The starting design is a nanobody with no settled position on its target, an alkyl hydroperoxide reductase from Alteromonadaceae. All structures and binding effects described here are computed rather than measured, and may be mistaken.

Target sequence: MQNVKVKAGDIFPQIQVATEDGRLISLVDVESQVAKARRTLVIVYRGQHCPICLNYLNELELFTSRFEALDIDVVAVSADNKSQLQQFKVKGLNTSFPILLELQVEDMKRLGLYISEPTSDSETDHLFAEPGLFLVNSSGEMSIVEIANAPFIRPNIEQFVSGMKYVIENNYPIRGTHGY

Starting nanobody: QVQLVESGGGVVQPGRSLRLSCAASGSTSSLYTMGWYRQAPGKQRELVASIITASGSTNYADSVKGRFTISRDNSKNTMYLQMNSLKPEDTAVYYCYALNMFYPDESDKDASFYWGQGTQVTVSS

The two are predicted to dock like this:
């Protein structure tokens, strides 16, 4: 399989994911976002088998009031199912933002994510995405994109939220839009 | 393998201070994050503070910001939580934790997170 680099500024694709209670929803509801003039921070994480992901999501929770002050909704998503999310909660996951489930491999490809096979049965039982971060602005455009192939390569949350405050307050343009 | 031992819990009056310690031993070179969770009766365990071992970068829950300070003494492999201006809502069992960076190399989930036994902190008049 070949990864295709997403273009900053493109509209976030229509991606269906599962809620914890089993409903299928759009990962980002662009129409609702436009109507409410809000942004969505999409955090793609590896799954419940990833202890660095657990720490990152719990740390992200410490910043929810600052994201709300910027009118940014936070969601996290992985390829895990409901049972695996329950295991993650037992390990100490404690977040107020939605943790969405069953991100499909085809949608990982559409987002340009790195995709890993488990190294053993004890790691996990399915293909999973390596870390990704997408900030989807109120027009539905991917205004910030970070795609990594290691669990310890993630944006520093304080730096990210401070940077987003600058971007919003100054109408800083989307960068990295030159196609190739 | 990593072992974590907490100390410093106790019963104190509101407004007073406590300092928790967490001594780490064993294969500590692979640890990425250390920190403190707490669990009040009938509630889920919640993250209180964390520190990145390499950079010293810290994070705090809003409920403790400005009152609690996490720090680490690398020479003793000991992490501290200085808890000032304690309130009744700080009453909980406090758990030291440590996170291993290389989860797959540790073979299973028991090697991913290391937890102490917990130390009780009670804030009451």
């Amino acid at each position: 399989m070949q990864n295709v680099k997403v273009k900053a500024g493109d509209i976030f694709p229509q991606i269906q994911v599962a809620t914890e209670d089993g409903r299928l929803i759009s990962l980002v509801d662009v129409e609702s976002q436009v109507a409410k003039a809000r942004r969505t921070l999409v955090i793609v994480y590896r799954g419940q088998h990833c202890p660095i992901c657990l720490n990152y999501l719990n740390e992200l929770e410490l910043f929810t009031s600052r994201f709300e002050a910027l009118d940014i909704d936070v969601v996290a998503v992985s390829a895990d199912n409901k049972s695996q999310l329950q295991q993650f909660k037992v390990k100490g996951l404690n977040t107020s933002f939605p943790i969405l489930l069953e991100l499909q491999v085809e949608d990982m490809k559409r987002l340009g994510l790195y995709i890993s096979e488990p190294t053993s049965d004890s790691e996990t039982d399915h293909l999973f995405a390596e870390p990704g971060l997408f900030l989807v602005n109120s027009s539905g455009e991917m205004s910030i994109v970070e795609i990594a192939n290691a669990p310890f390569i993630r944006p520093n949350i304080e730096q990210f939220v401070s940077g987003m405050k600058y971007v919003i307050e100054n109408n800083y343009p989307i960068r990295g839009t030159h196609g190739y | 393998q990593v072992q974590l031992v907490e100390s410093g819990g106790g019963v104190v009056q509101p407004g007073r201070s406590l300092r928790l310690s967490c001594a780490a031993s064993g294969s500590t070179s692979s640890l990425y994050t250390m920190g403190w969770y707490r669990q009040a009766p009938g509630k889920q365990r919640e993250l209180v503070a964390s520190i990145i071992t390499a950079s010293g970068s810290t994070n705090y829950a809003d409920s403790v910001k400005g009152r609690f300070t996490i720090s680490r003494d690398n020479s003793k492999n000991t992490m501290y939580l200085q808890m000032n201006s304690l309130k009744p809502e700080d009453t909980a069992v406090y758990y030291c934790y440590a996170l291993n960076m290389f989860y797959p190399d540790e073979s299973d989930k028991d090697a991913s997170f290391y937890w102490g036994q917990g130390t009780q902190v009670t804030v009451s008049s």

Residues are numbered sequentially along each chain, not by an antibody scheme. Each trial makes one substitution in the reference, the best design so far, and is compared with it.

Trial 1 makes F113Y, adding a hydroxyl to a CDR3 ring whose contacts are unknown. The variant is predicted to bind worse and is dropped. It too lacks a reliable pose, so no contact explains the loss.

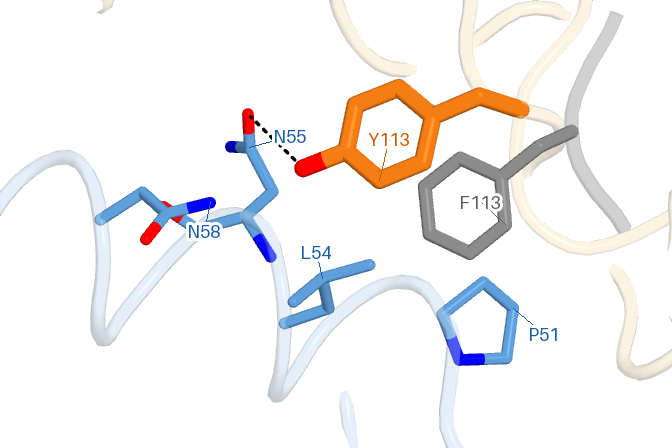
F113Y, with the old side chain in gray, the new one in orange, and target P51, L54, N55 and N58 in blue. Only one of the repeated predictions is pictured each time, with dashes for its possible hydrogen bonds; the text follows the consensus of the predictions, so the two can differ.

Trial 2 removes the same side chain altogether with F113G. Predicted binding is reduced, and phenylalanine stays. The placement remains uncertain, though the two results suggest that the unmodified ring is useful.

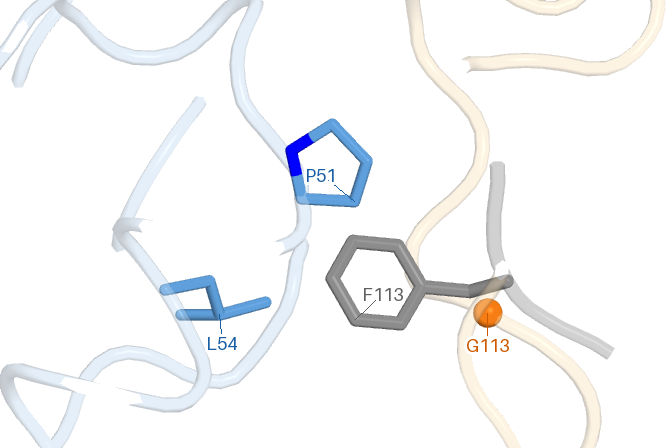
F113G with target P51 and L54.

In trial 3, N100G strips an amide side chain, also without known partners, from CDR3. Predicted binding is essentially unchanged. No clear pose emerges, and the starting design remains the reference.

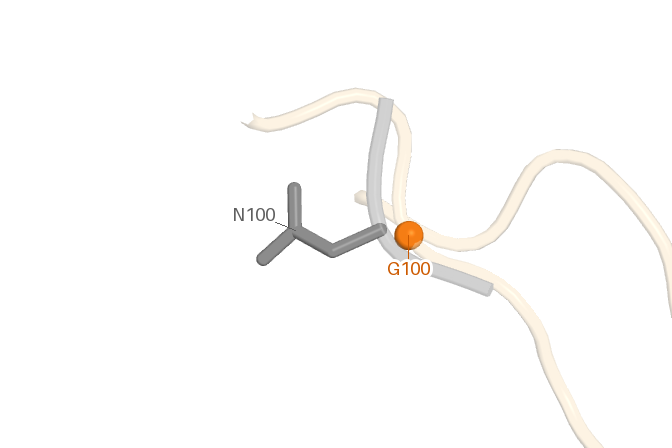
N100G, with no target residue near enough to be drawn.

Trial 4, S57A, takes the hydroxyl from a CDR2 serine whose contacts are equally uncertain. The variant is predicted to bind about as well as the reference. It is still not reliably placed, and serine is kept.

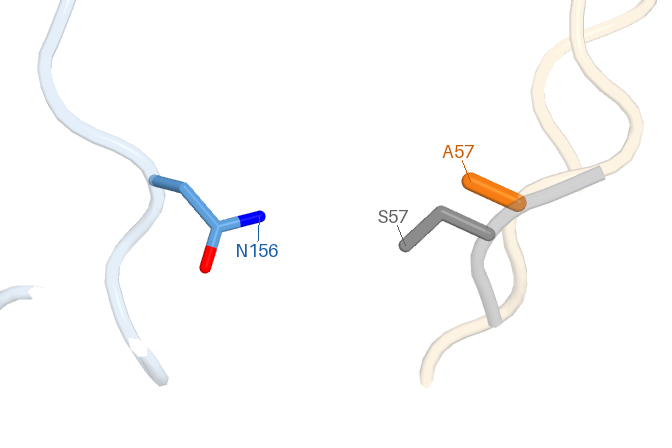
S57A with target N156.

Trial 5 makes I52Y in CDR2, exchanging a branched aliphatic residue with no assignable contacts for a phenol. This is expected to enhance affinity, and the variant becomes the reference. The nanobody now takes a defined pose, in which its Y52 lies against target E59 and hydrogen-bonds to it. A hydroxyl can donate to a carboxylate, as isoleucine cannot, which probably helps locate the binder on this helix.

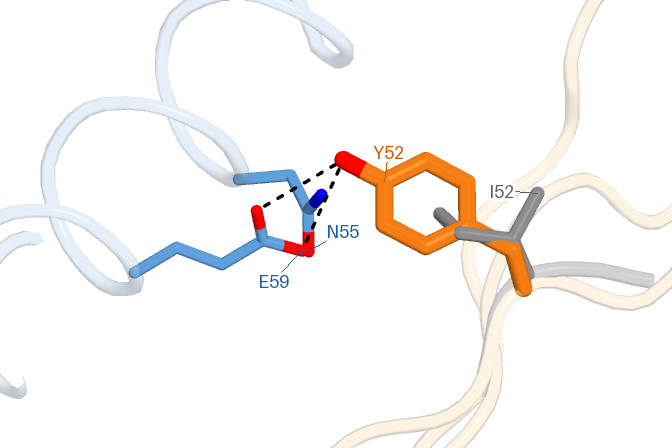
I52Y with target N55 and E59.

Trial 6 makes L99F in CDR3, where the leucine rests against target P51 and N55. The result is a large predicted gain, and the substitution is carried forward. F99 touches target P51, I52 and N55, and the pose shifts. Binder T33 gains a hydrogen bond to target N55, binder N59 settles against target L62 and F63, and binder Y52 loses its contacts with E59. Flat aromatic rings pack well against proline, and this one may seat the whole nanobody more favorably.

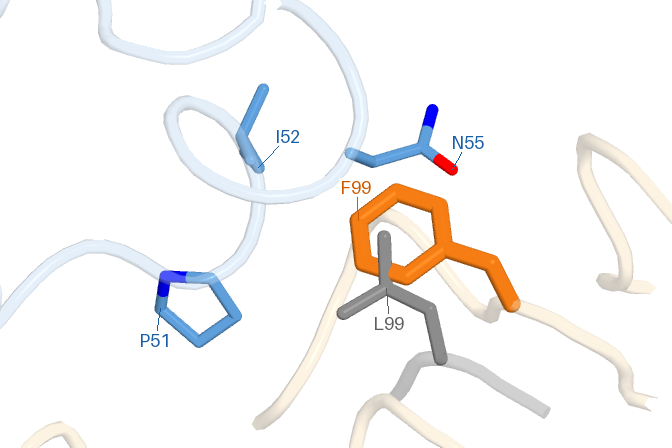
L99F with target P51, I52 and N55.

In trial 7, S50M replaces a CDR2 serine that hydrogen-bonds to target E59. The variant is predicted to bind worse and is set aside. Methionine lies against target E59 and L62 without that bond. Binder Y52 regains its bond to E59, but binder Y97 loses its own, while binder L47 and N59 part from target E59 and L62 respectively. The longer, nonpolar chain seems to disrupt the arrangement around the carboxylate.

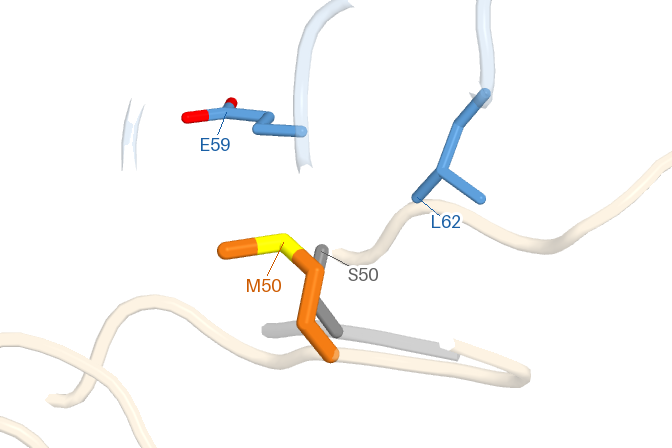
S50M with target E59 and L62.

Trial 8 turns to CDR1 with Y32H, at a tyrosine that only grazes target N55. A predicted loss follows, so tyrosine stays. Histidine makes no lasting contact, and the neighboring T33 loses its hydrogen bond to target N55. The tyrosine may therefore matter mainly by holding its loop in position.

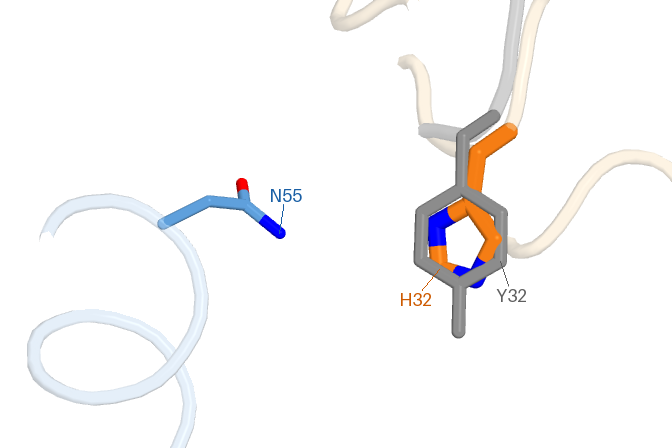
Y32H with target N55.

Trial 9 makes F113Q, at a ring that in the present reference covers target P51, L54 and N55. Predicted binding is greatly reduced, and the reference stands. The variant cannot be placed with confidence, plausibly because a flexible, polar amide is a poor cover for proline and leucine.

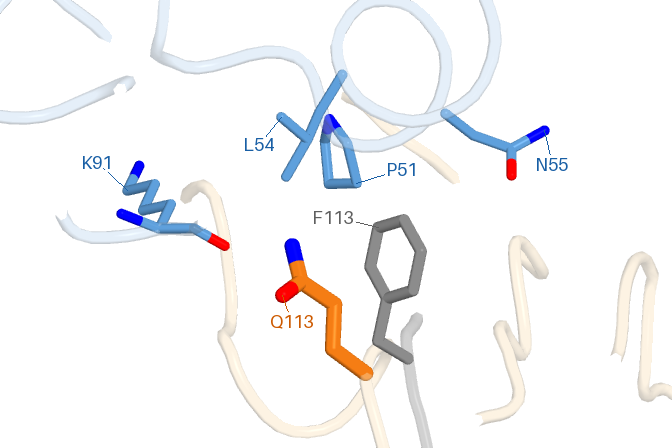
F113Q with target P51, L54, N55 and K91.

In trial 10, Y97D replaces a CDR3 tyrosine that hydrogen-bonds to target E59. The substitution is expected to reduce affinity sharply and is discarded. The defined pose disappears. Aspartate lacks the reach and the donor group of tyrosine, and its charge may also repel the glutamate.

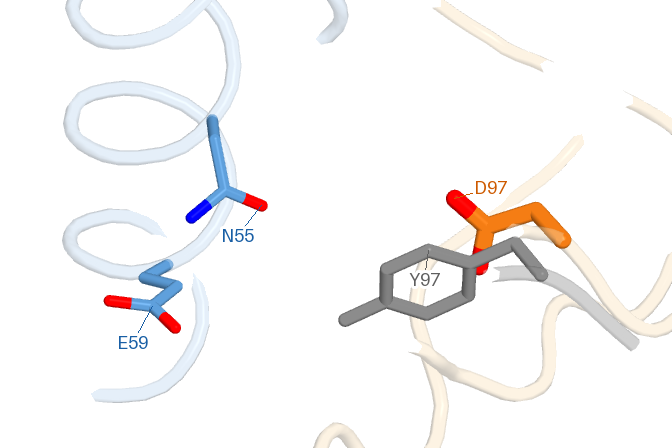
Y97D with target N55 and E59.

Trial 11, A111R, puts a long, positive side chain in place of a CDR3 alanine that has no persistent target contact. Predicted binding is improved, making this the reference. Arginine has no steady partner either, but elsewhere binder K65 gains a hydrogen bond to target S65 and binder P104 meets target P151. Binder D105 also comes near target E123, a presumably unfavorable pairing of negative charges. The contacts offer no direct explanation, and the effect may work through loop shape or overall charge.

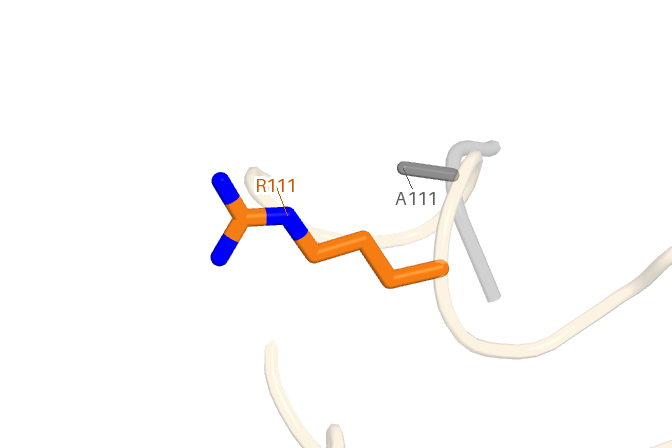
A111R, with no target residue close enough to be shown.

Trial 12 repeats S50M with R111 present, the serine still being bonded to target E59. Again there is a predicted loss, and serine is retained. Methionine now only brushes target E59 and L62. The hydrogen bonds from binder T33 and K65 are lost, as is the contact of binder N59 with target L62. The two backgrounds agree in suggesting that this site suits a small hydrogen-bond donor.

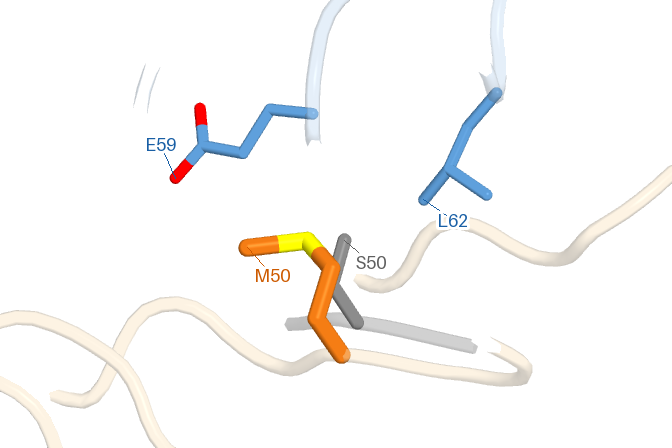
S50M in the design carrying R111, with target E59 and L62.

Trial 13, F99L, restores the original leucine where the ring touches target P51, I52 and N55. The variant is predicted to bind far worse, so F99 remains. Leucine reaches the same residues, yet the pose shifts, binder T33 and K65 lose their hydrogen bonds, and binder N59 leaves target L62. The advantage of phenylalanine thus appears to lie in how its shape positions the rest of the interface, more than in which residues it reaches.

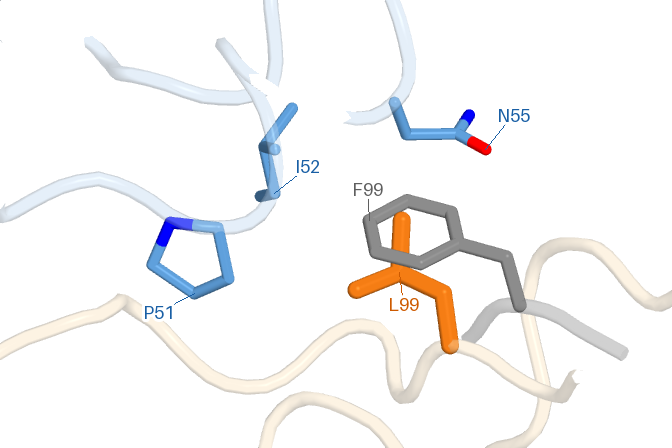
F99L with target P51, I52 and N55.

In trial 14, F113V puts a small, branched hydrocarbon in place of the ring lying on target P51, L54 and N55. This brings a large predicted loss and is not kept. No dependable pose survives. Since valine is also nonpolar, the site probably needs the size and flat face of phenylalanine as well as its hydrophobicity.

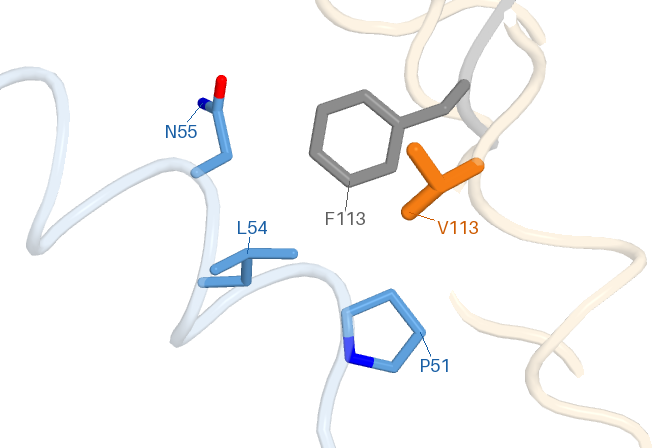
F113V with target P51, L54 and N55.

Trial 15 makes M101E in CDR3, where methionine leans on F152 in a target loop. Expected affinity falls steeply, and methionine stays. Glutamate makes only glancing contact with target I52 and F152. Although similar in length, it carries a charge that is costly to remove from water, which likely makes it a poor partner for these nonpolar residues.

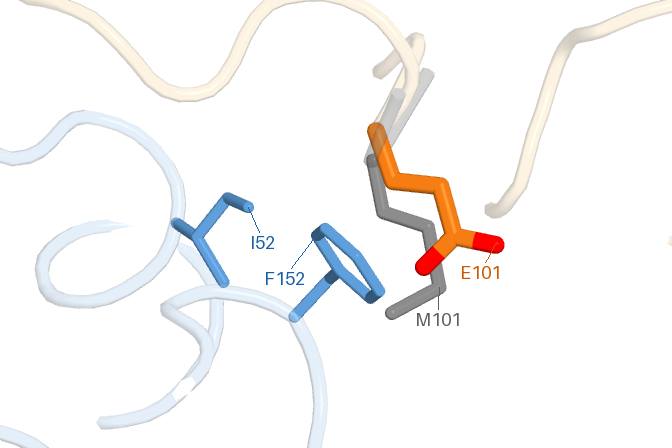
M101E with target I52 and F152.

Trial 16, Y97R, places a positive residue where tyrosine hydrogen-bonds to target E59. The variant is predicted to bind far worse and is rejected. Despite the possibility of a salt bridge, the nanobody has no clear placement. With both charges disfavored here, repulsion cannot be the whole explanation, and the rigid ring presenting a hydroxyl is probably what matters.

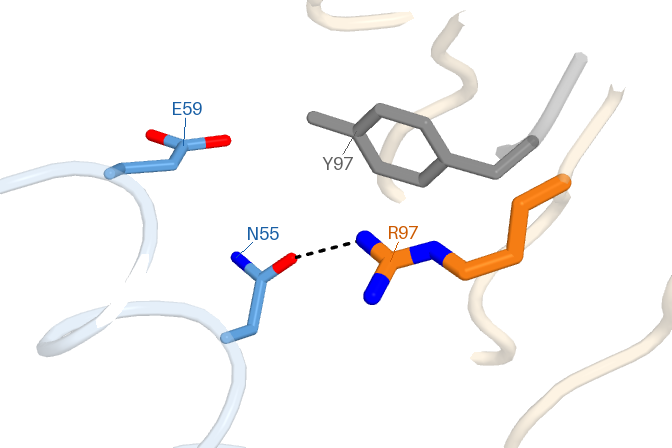
Y97R with target N55 and E59.

Trial 17 makes N59W in CDR2, enlarging an asparagine that sits against target L62 and F63. Predicted binding is much reduced, and the reference is unchanged. The pose becomes uncertain. These neighbors are hydrophobic, but there may be too little room beside them for an indole.

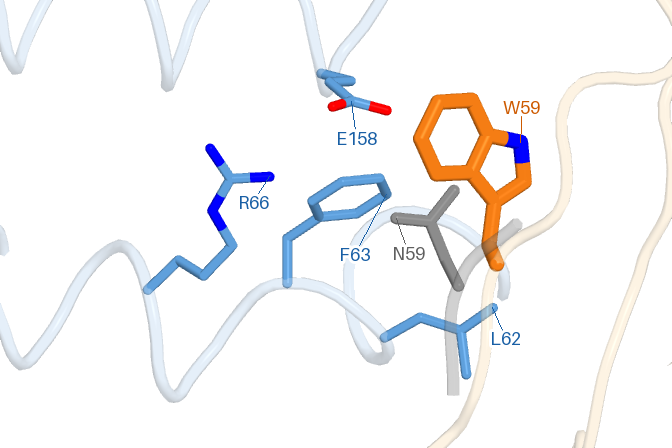
N59W with target L62, F63, R66 and E158.

The best design overall is that of trial 11, carrying I52Y, L99F and A111R. It has a confidently modelled interface and is predicted to bind far better than the starting nanobody.

Final sequence: QVQLVESGGGVVQPGRSLRLSCAASGSTSSLYTMGWYRQAPGKQRELVASIYTASGSTNYADSVKGRFTISRDNSKNTMYLQMNSLKPEDTAVYYCYAFNMFYPDESDKDRSFYWGQGTQVTVSS

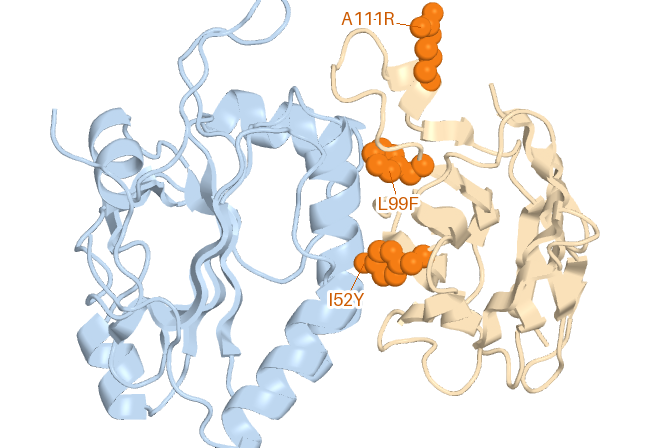
The final complex, with the target in pale blue, the binder in pale orange, and the side chains from I52Y, L99F and A111R as orange spheres.

The predictions favor a binder that covers the target's helical surface from P51 to S65, combining nonpolar packing with well-placed hydrogen bonds. Phenylalanines at binder positions 99 and 113 lie on target P51 and its neighbors, and a nonpolar chain at 101 meets target F152. A small donor at binder position 50 and a tyrosine at 97 engage target E59. Binder T33, apparently supported by Y32, bonds to target N55, while a modestly sized residue at 59 fits against target L62 and F63.

Binder Y52 and R111 each bring a predicted gain when introduced, though neither steadily touches the target in the final model. Other contacts are modelled but untested by substitution. These include binder E106 with target H49 and K91, and the framework with target N58, E59, L62, S65 and N94.

The predictions disfavor shrinking either phenylalanine, adding polarity at 113, placing either charge at 97 or an acid at 101, putting histidine at 32, and adding bulk at 50 or 59.